# Mutational analysis of a minibinder against TsaE

The target is the tRNA threonylcarbamoyladenosine biosynthesis protein TsaE from Verrucomicrobiota: MKKILTSEKETREFGAEIAGDLRPGDVLGLMGQLGAGKTHFTQGIVAALGSETAVTSPTFTLVNEYHDGRLPVFHFDFYRMDSPDEVVKIGWDEFLDEPGVVIVEWADKFPELLPDHTTWWKFSMAEDESRVLES

The starting design is a 66-residue minibinder: MREVDHIEIRVERFDRRRAVIVLEFFNGDVVNRAYEVIPARDIREVLERLRKEYGSKIKGIEEEEQ

Predicted complex (target, then binder):
Amino acid sequence: MKKILTSEKETREFGAEIAGDLRPGDVLGLMGQLGAGKTHFTQGIVAALGSETAVTSPTFTLVNEYHDGRLPVFHFDFYRMDSPDEVVKIGWDEFLDEPGVVIVEWADKFPELLPDHTTWWKFSMAEDESRVLES
Amino acid sequence: MREVDHIEIRVERFDRRRAVIVLEFFNGDVVNRAYEVIPARDIREVLERLRKEYGSKIKGIEEEEQ
């Protein structure tokens, strides 16, 4: 699938559309350059699941757990992590075992951590500054 | 923003140089939990910032030995 998005609002709306198909155990691996829309996509998903907690791109946060929507969401950001062992140390395997959705920004830093059923999304920018989302 | 009735903070050792600050946000039950990995030398500064941001909603801060 390929989607062309022309604003942050459209990116959040597309995340909301994808959220309708999510089930417990789903894992989304997000890759692509800084500013290409990964966090806005995540914001759209979390909001559509009914969570009222704001999603931000954390500068120091490894994991955000959202428990107030119809499905728990476990939002990881690998950007500042130096090795997969650090992610395992915080309890990665336990999060994968929980009934909920795991969303990982910068997932391609440690692709070996992600299970075979992961849906990968590539975020890029076109020359006209629109965002291109590919799965 | 979902209304939060209180916040609990834990400071845990991550490794020799780093700590994890775990923020738990409650509305009756936990509604959000955030894990922040920071340099251990920054713990006091980060806790001070959190106290300014959340004030009296913070009901407890539990610190492990660093």

All structures and binding outcomes here are computed, and none has been measured experimentally.

1. The starting design is the first parent sequence, the best design so far against which a variant is judged. R18W and N32Y replace binder Arg18, which forms a salt bridge with target Glu86, and binder Asn32, which touches target Thr53 and hydrogen-bonds to the Glu65 backbone. When introduced into this binder, the pair is predicted to impair binding severely. Tyr32 reaches target Asn64 and Tyr66, but Trp18 finds no steady partner and packing on target Ile90 disappears. Losing the charge pair probably contributes.

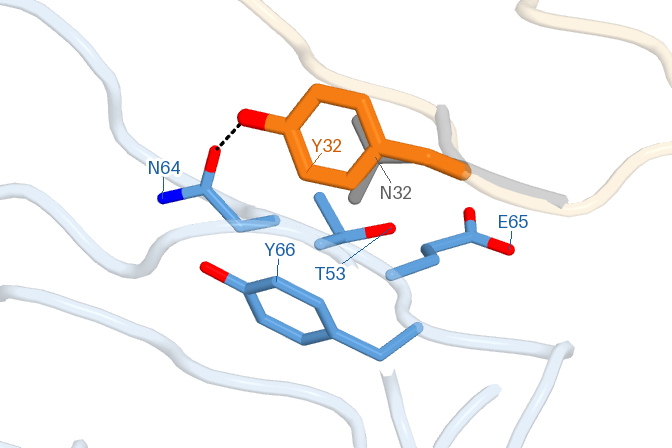
N32Y near target Thr53, Asn64, Glu65 and Tyr66, with the old side chain gray, the new one orange and target residues blue. These views use one predicted model apiece and draw its polar contacts as dashes; some don't hold up in repeat predictions, and the text doesn't count them.

2. This variant combines D15Q, V31H and Y35L. Binder Asp15 grazes target Lys89, while Val31 pairs with the target's His67 backbone and touches Asp68. Binder Tyr35 pairs with the backbone of target Leu62 and Val63 and contacts Val63, Glu65, Ile90 and Phe95. These mutations likely make a much looser binder. Gln15 and His31 only brush the target, and Leu35 keeps its backbone bonds but packs on Val63 alone. Weaker strand pairing at position 31 may be partly responsible.

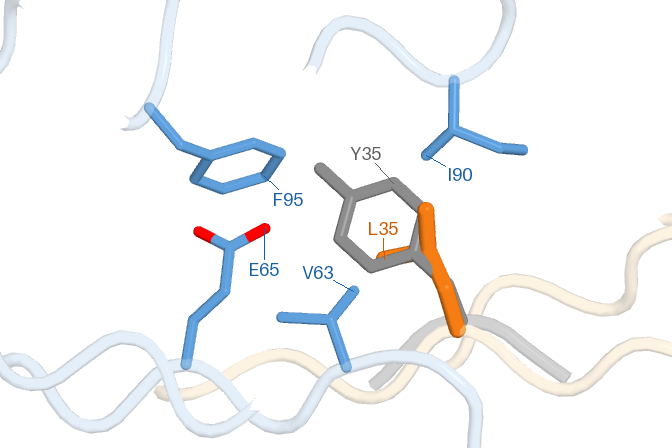
Y35L near target Val63, Glu65, Ile90 and Phe95.

3. F14V and V20K alter two binder strand residues facing a target helix. Phe14 rests on target Glu86 and Lys89, with a backbone hydrogen bond to the latter, and Val20 touches target Ile90. The computed verdict is greatly reduced binding. Neither replacement holds a steady contact, although the binder gains packing on target Phe60. Valine may be too short to replace the ring, and lysine brings charge to a nonpolar patch.

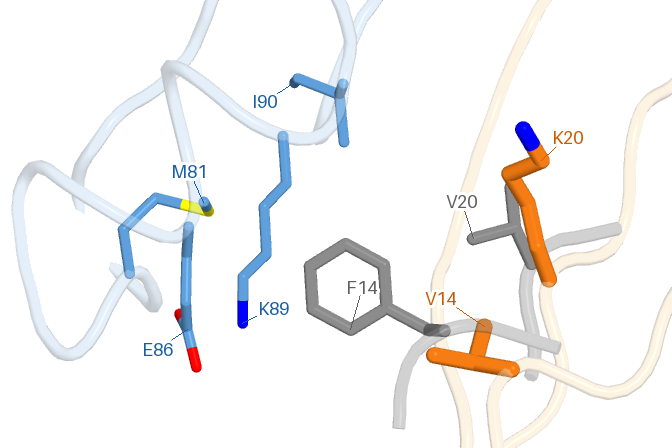
F14V and V20K near target Met81, Glu86, Lys89 and Ile90.

4. R33Y, Y35L and E36F all lie on the binder's third strand. Arg33 makes backbone bonds and a salt bridge with target Glu65, Tyr35 pairs with target Leu62 and Val63, and Glu36 touches target Thr61. In this binder, the three together sharply impair predicted binding. The complex cannot be modelled reliably, so there are no contacts to explain the loss.

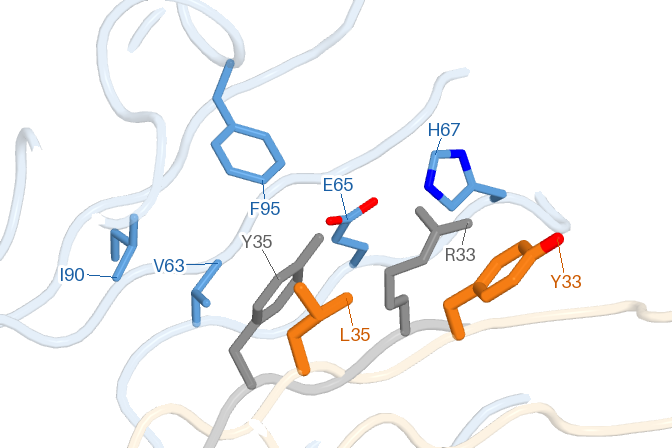
Y35L and R33Y near target Val63, Glu65, His67, Ile90 and Phe95.

5. M1W and F14H replace binder Met1, a loop residue grazing target Ala54, and Phe14, which lies against target Glu86 and Lys89. The binder is expected to become far looser. Trp1 settles on target Val55, while His14 touches Ile90 and gives up the Lys89 hydrogen bond. The smaller, more polar ring may fit this helix less well.

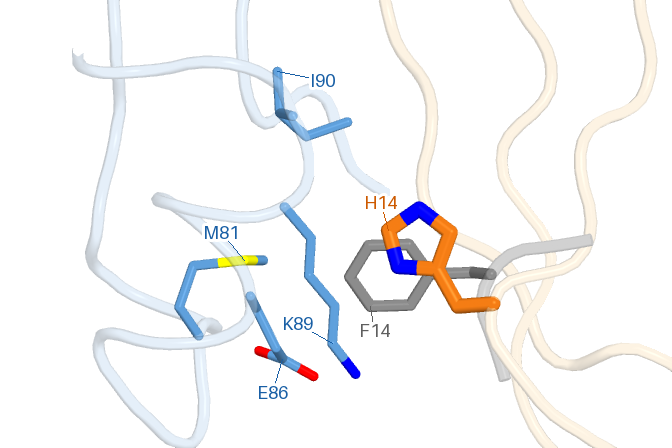
F14H near target Met81, Glu86, Lys89 and Ile90.

6. V4P and L50A change a binder loop residue and a helix residue, neither in steady contact with the target. They accompany Y35L, which removes the ring reaching target Glu65, Ile90 and Phe95. The predicted verdict is improved binding, and this variant becomes the parent sequence. Leu35 keeps the strand pairing and packs on target Leu62 and Val63, while binder Ile21, Leu23 and Ala34 gather on target Phe60. Pro4 and Ala50 make no steady contacts, so any benefit from them is probably indirect. Since Y35L also appears in variants 2 and 4, its value may depend on its companions.

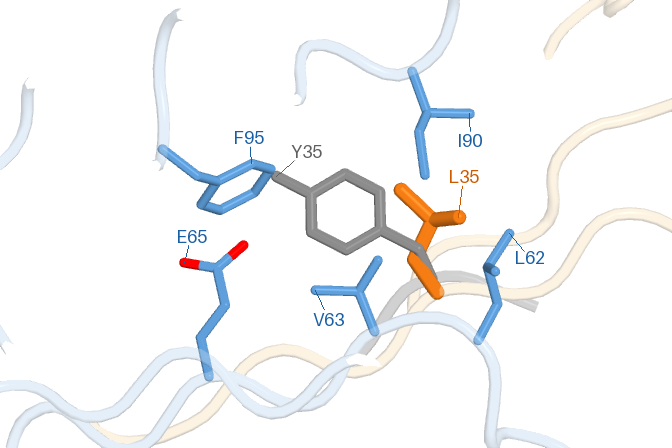
Y35L near target Leu62, Val63, Glu65, Ile90 and Phe95.

7. R18H and V31T replace binder Arg18, the partner of target Glu86, and Val31, which meets target His67 and Asp68. When introduced into the new parent sequence, they impair predicted binding. Thr31 reproduces the contacts of valine, but His18 has no steady partner, and binder Arg49 loses a hydrogen bond to target Thr59. Histidine is shorter than arginine and mostly uncharged, making the missing salt bridge a plausible cause.

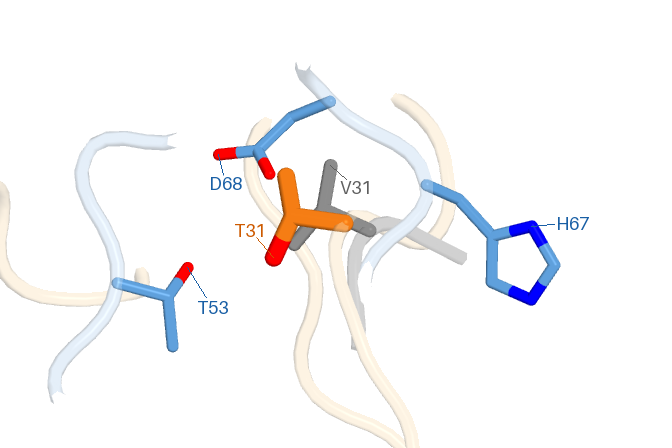
V31T near target Thr53, His67 and Asp68.

8. Here N32V joins R49K and E53D, both in the binder's helix. Asn32 packs on target Thr53 and Tyr66, Arg49 hydrogen-bonds to target Thr59, and binder Glu53 grazes target Ser57. The combination likely loosens binding considerably. Val32 adds contact with target Val55, Lys49 rests on target Pro58 without the hydrogen bond, and Asp53 brushes target Thr56. The added packing may not repay the loss of polar groups, though the contacts offer no clear explanation.

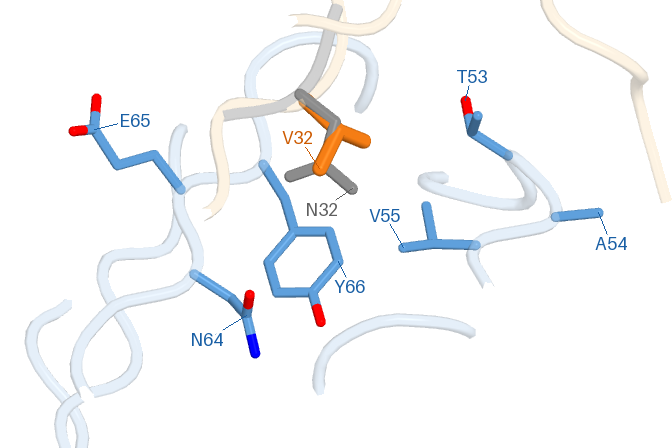
N32V near target Thr53, Val55, Asn64 and Tyr66.

9. F14L and E36Q are next. Binder Phe14 covers target Glu86, Lys89 and Ile90, while Glu36 packs on target Phe60 and hydrogen-bonds to Thr61 and Leu62. The modelled verdict is much weaker binding. Gln36 retains contacts with Phe60 and Thr61 and bonds to the target's Thr59 backbone, but Leu14 only skims Lys89. Together with variants 3 and 5, this suggests that position 14 needs a broad, nonpolar ring.

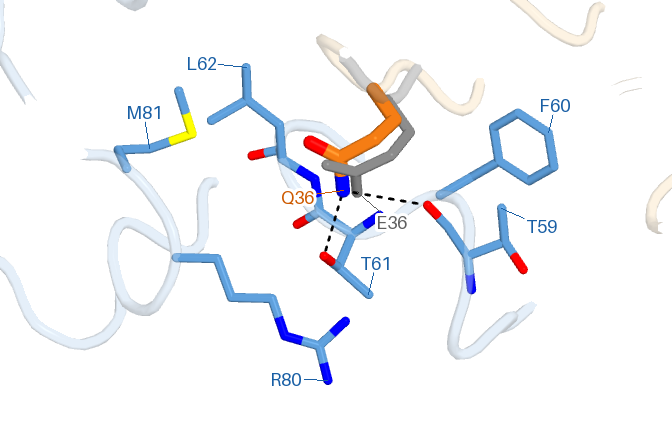
E36Q near target Thr59, Phe60, Thr61 and Leu62.

10. M1L, V31E and L35P replace binder Met1, which touches target Thr53 and Ala54, and two strand-pairing residues, Val31 opposite target His67 and Leu35 opposite Leu62 and Val63. Together they are predicted to impair binding severely. No reliable bound arrangement emerges. Proline lacks the backbone NH used in strand pairing, and Glu31 could repel target Asp68, so either might be disruptive.

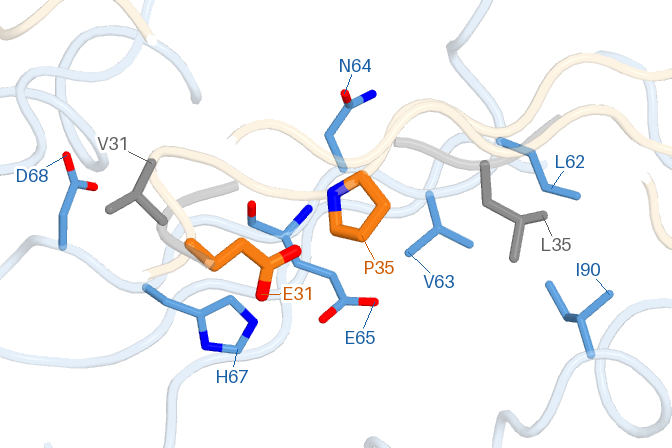
L35P and V31E laid onto the parent sequence's pose, near target Leu62, Val63, His67 and Asp68.

11. M1Q and V20L change binder Met1, beside target Thr53 and Ala54, and Val20, which now has no steady target contact. They likely make a tighter binder, and both pass into the parent sequence. Gln1 touches Ala54, while Leu20 still has no steady partner. Binder Val30 takes over from Val31 beside target His67 and Asp68, and Asn32 gains a hydrogen bond to target Thr53. The gain may come from this reseating of the strand, since the mutated residues' own contacts do not explain it.

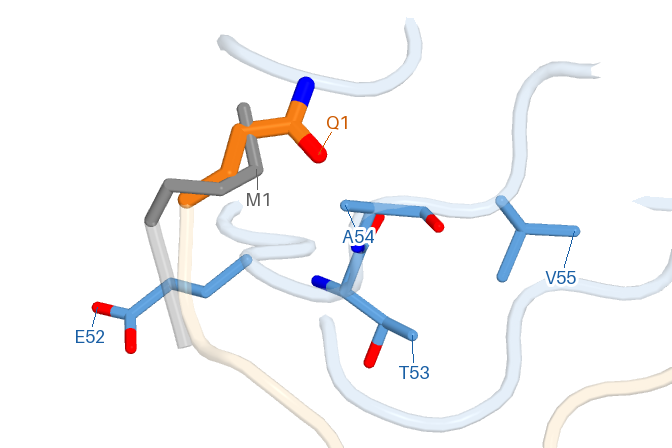
M1Q near target Glu52, Thr53, Ala54 and Val55.

12. E12K and R33Y replace binder Glu12, which has no steady target contact, and Arg33, the salt-bridge partner of target Glu65. The verdict is a large fall in predicted binding. Lys12 stays clear of the target, and Tyr33 keeps the backbone pairing while packing on Glu65 and His67. The salt bridge goes, as does the packing of binder Ile21 and Leu23 on target Phe60. These losses may outweigh the new ring contact in this combination.

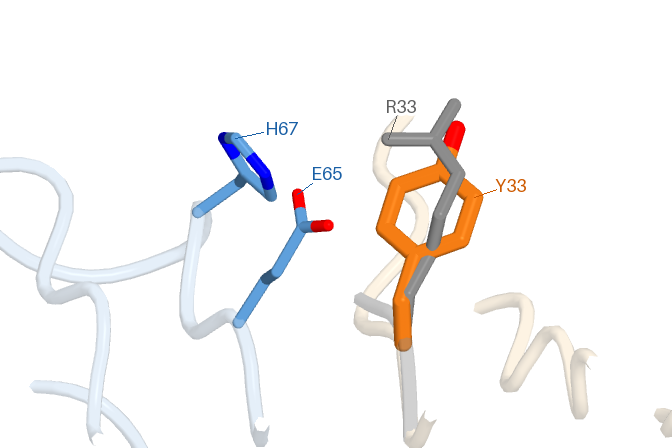
R33Y near target Glu65 and His67.

13. R33Y now accompanies A34S, changing the binder's arginine opposite target Glu65 and its alanine against target Phe60. When introduced together, they strongly impair modelled binding. Tyr33 again lies on Glu65 and His67, and Ser34 hydrogen-bonds to target Asn64. Binder residues 21, 23 and 34 all leave Phe60, and one new hydrogen bond is probably poor compensation for that nonpolar cluster.

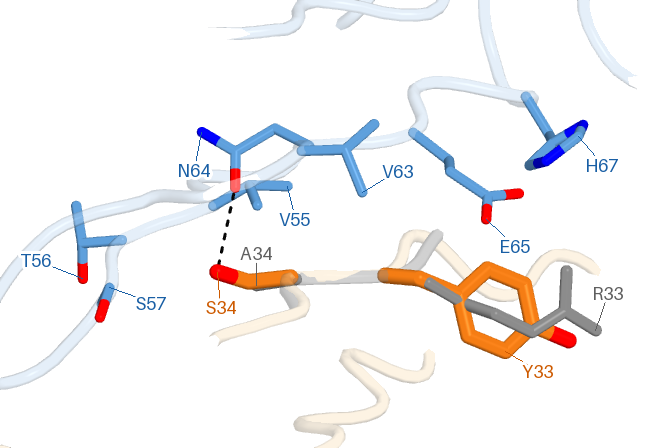
R33Y and A34S near target Val63, Asn64, Glu65 and His67.

14. N32L, L35W and E36W all enlarge side chains or make them less polar. Binder Asn32 hydrogen-bonds to target Thr53, His67 and Asp68, and Leu35 packs on target Val63. Binder Glu36 bonds to target Thr61 and Leu62 and forms a salt bridge with Arg80. The expected result is a far looser binder. Leu32 touches target Thr53, Val55 and Tyr66, Trp35 reaches Phe95 and Glu65, and Trp36 rests on Pro58 and Thr61. Losing the polar networks at both 32 and 36 may cost more than this packing returns.

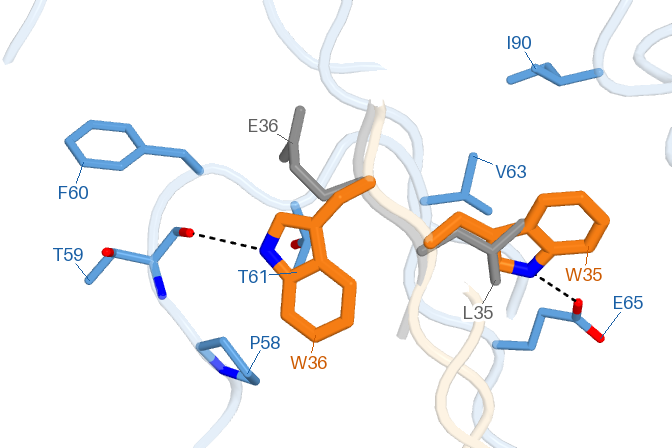
L35W and E36W near target Pro58, Thr61, Val63 and Glu65.

15. V30I and E36F replace binder Val30, which lies on target His67 and Asp68, and Glu36, with its bonds to target Thr61, Leu62 and Arg80. The computed verdict is reduced binding. Ile30 only grazes His67, and Phe36 packs on target Pro58 and Thr59. Binder Ile21 and Leu23 also leave target Phe60. In this setting, the ring apparently cannot offset the lost contacts.

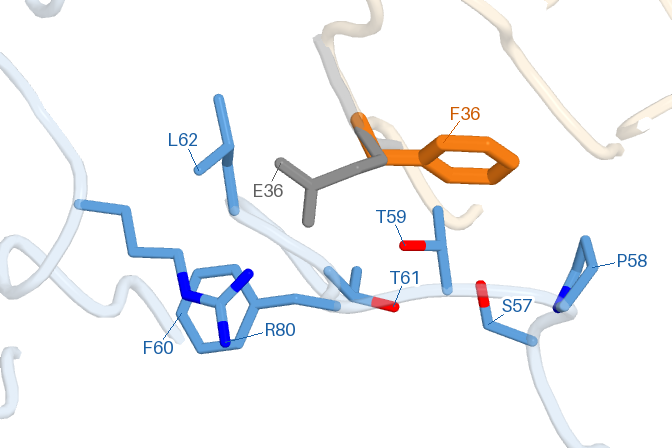
E36F near target Pro58, Thr59, Thr61 and Arg80.

16. I21T and N32S shrink binder Ile21, which packs on target Phe60, and Asn32, which links target Thr53, His67 and Asp68. These mutations are predicted to impair binding greatly. Thr21 has no steady contact, and Ser32 merely brushes target Thr53 and Glu65. The binder shifts, gaining salt bridges elsewhere but losing the one between its Arg18 and target Glu86. Serine is probably too short to span the asparagine's partners.

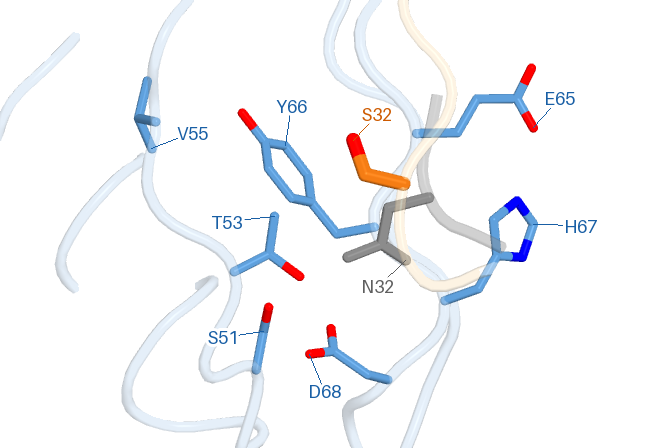
N32S near target Thr53, Glu65, His67 and Asp68.

17. L23I and R33Q alter binder Leu23, on target Phe60, and Arg33, paired with target Glu65. They likely leave the binder much looser than the parent sequence. Ile23 still touches Phe60, and Gln33 keeps its backbone bonds and packing on Glu65. Glutamine, however, supplies neither a salt bridge nor a ring reaching target His67, which may explain part of the decline.

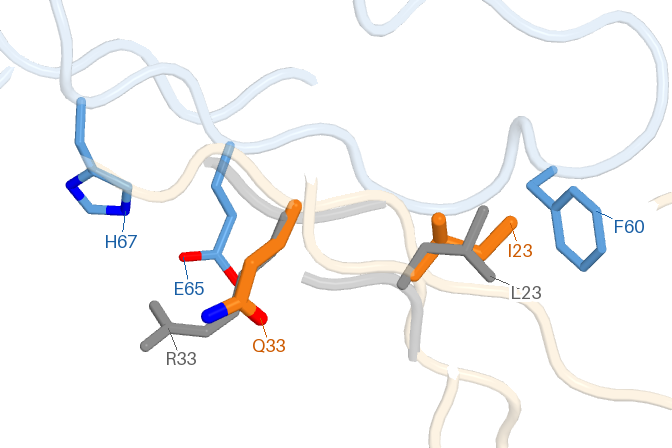
R33Q and L23I near target Phe60, Glu65 and His67.

18. R33Y and E36F remove two of the binder's salt bridges, from Arg33 to target Glu65 and from Glu36 to target Arg80. The predicted verdict is improved binding, and both mutations are kept. Tyr33 packs on target Glu65 and His67, and Phe36 covers Pro58, Thr59 and Thr61. Binder Leu23 moves from target Phe60 to Ser57, Phe25 gains target Thr56, and Arg2 pairs with the target's Ala54 backbone. The two rings may jointly favor a different fit along this loop. Each fares poorly with other partners, and both occur with Y35L in variant 4, so the surrounding sequence appears to matter.

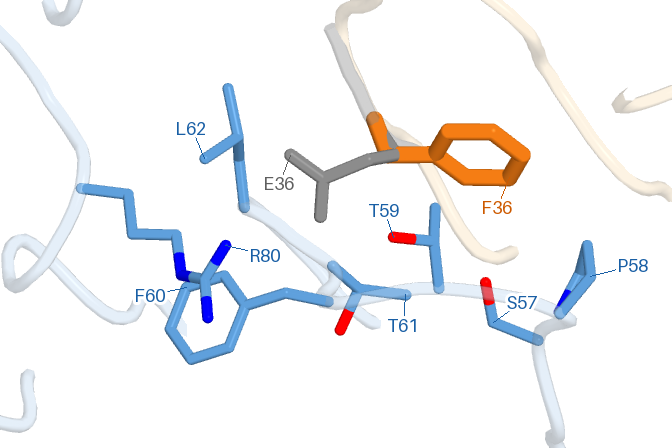
E36F near target Pro58, Thr59, Thr61 and Arg80.

Variant 18 is the best design overall, with a confidently modelled interface and far better predicted binding than the start. It carries M1Q, V4P, V20L, R33Y, Y35L, E36F and L50A: QREPDHIEIRVERFDRRRALIVLEFFNGDVVNYALFVIPARDIREVLERARKEYGSKIKGIEEEEQ

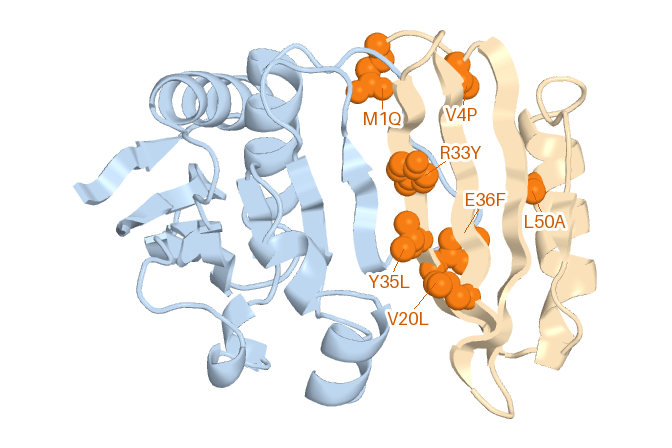
The final complex, with the target pale blue, the binder pale orange and side chains that differ from the start shown as orange spheres.

The predictions favor a binder that pairs a strand with target Leu62, Val63 and Glu65 through the backbone of positions 33 and 35. On that strand they favor valine at 30 beside target His67 and Asp68, asparagine at 32 to hydrogen-bond with Thr53, His67 and Asp68, and leucine at 35. Aromatic rings at 33 and 36 suit target His67 and the Pro58 to Thr61 loop, but are favored only together and in the later background.

At the target helix, the predictions favor binder Phe14 against Glu86 and Lys89, Arg18 paired with Glu86, and a nonpolar residue at 20 near Ile90. Binder Arg2, Leu23, Phe25, Asn27 and Tyr54 complete the contact with the target loop from Glu52 to Ser57.

The changes to avoid are proline in the pairing strand, a smaller side chain at 14, loss of the positive charge at 18, and replacement of Asn32. Because every variant changes several residues at once, these preferences are inferences from combinations.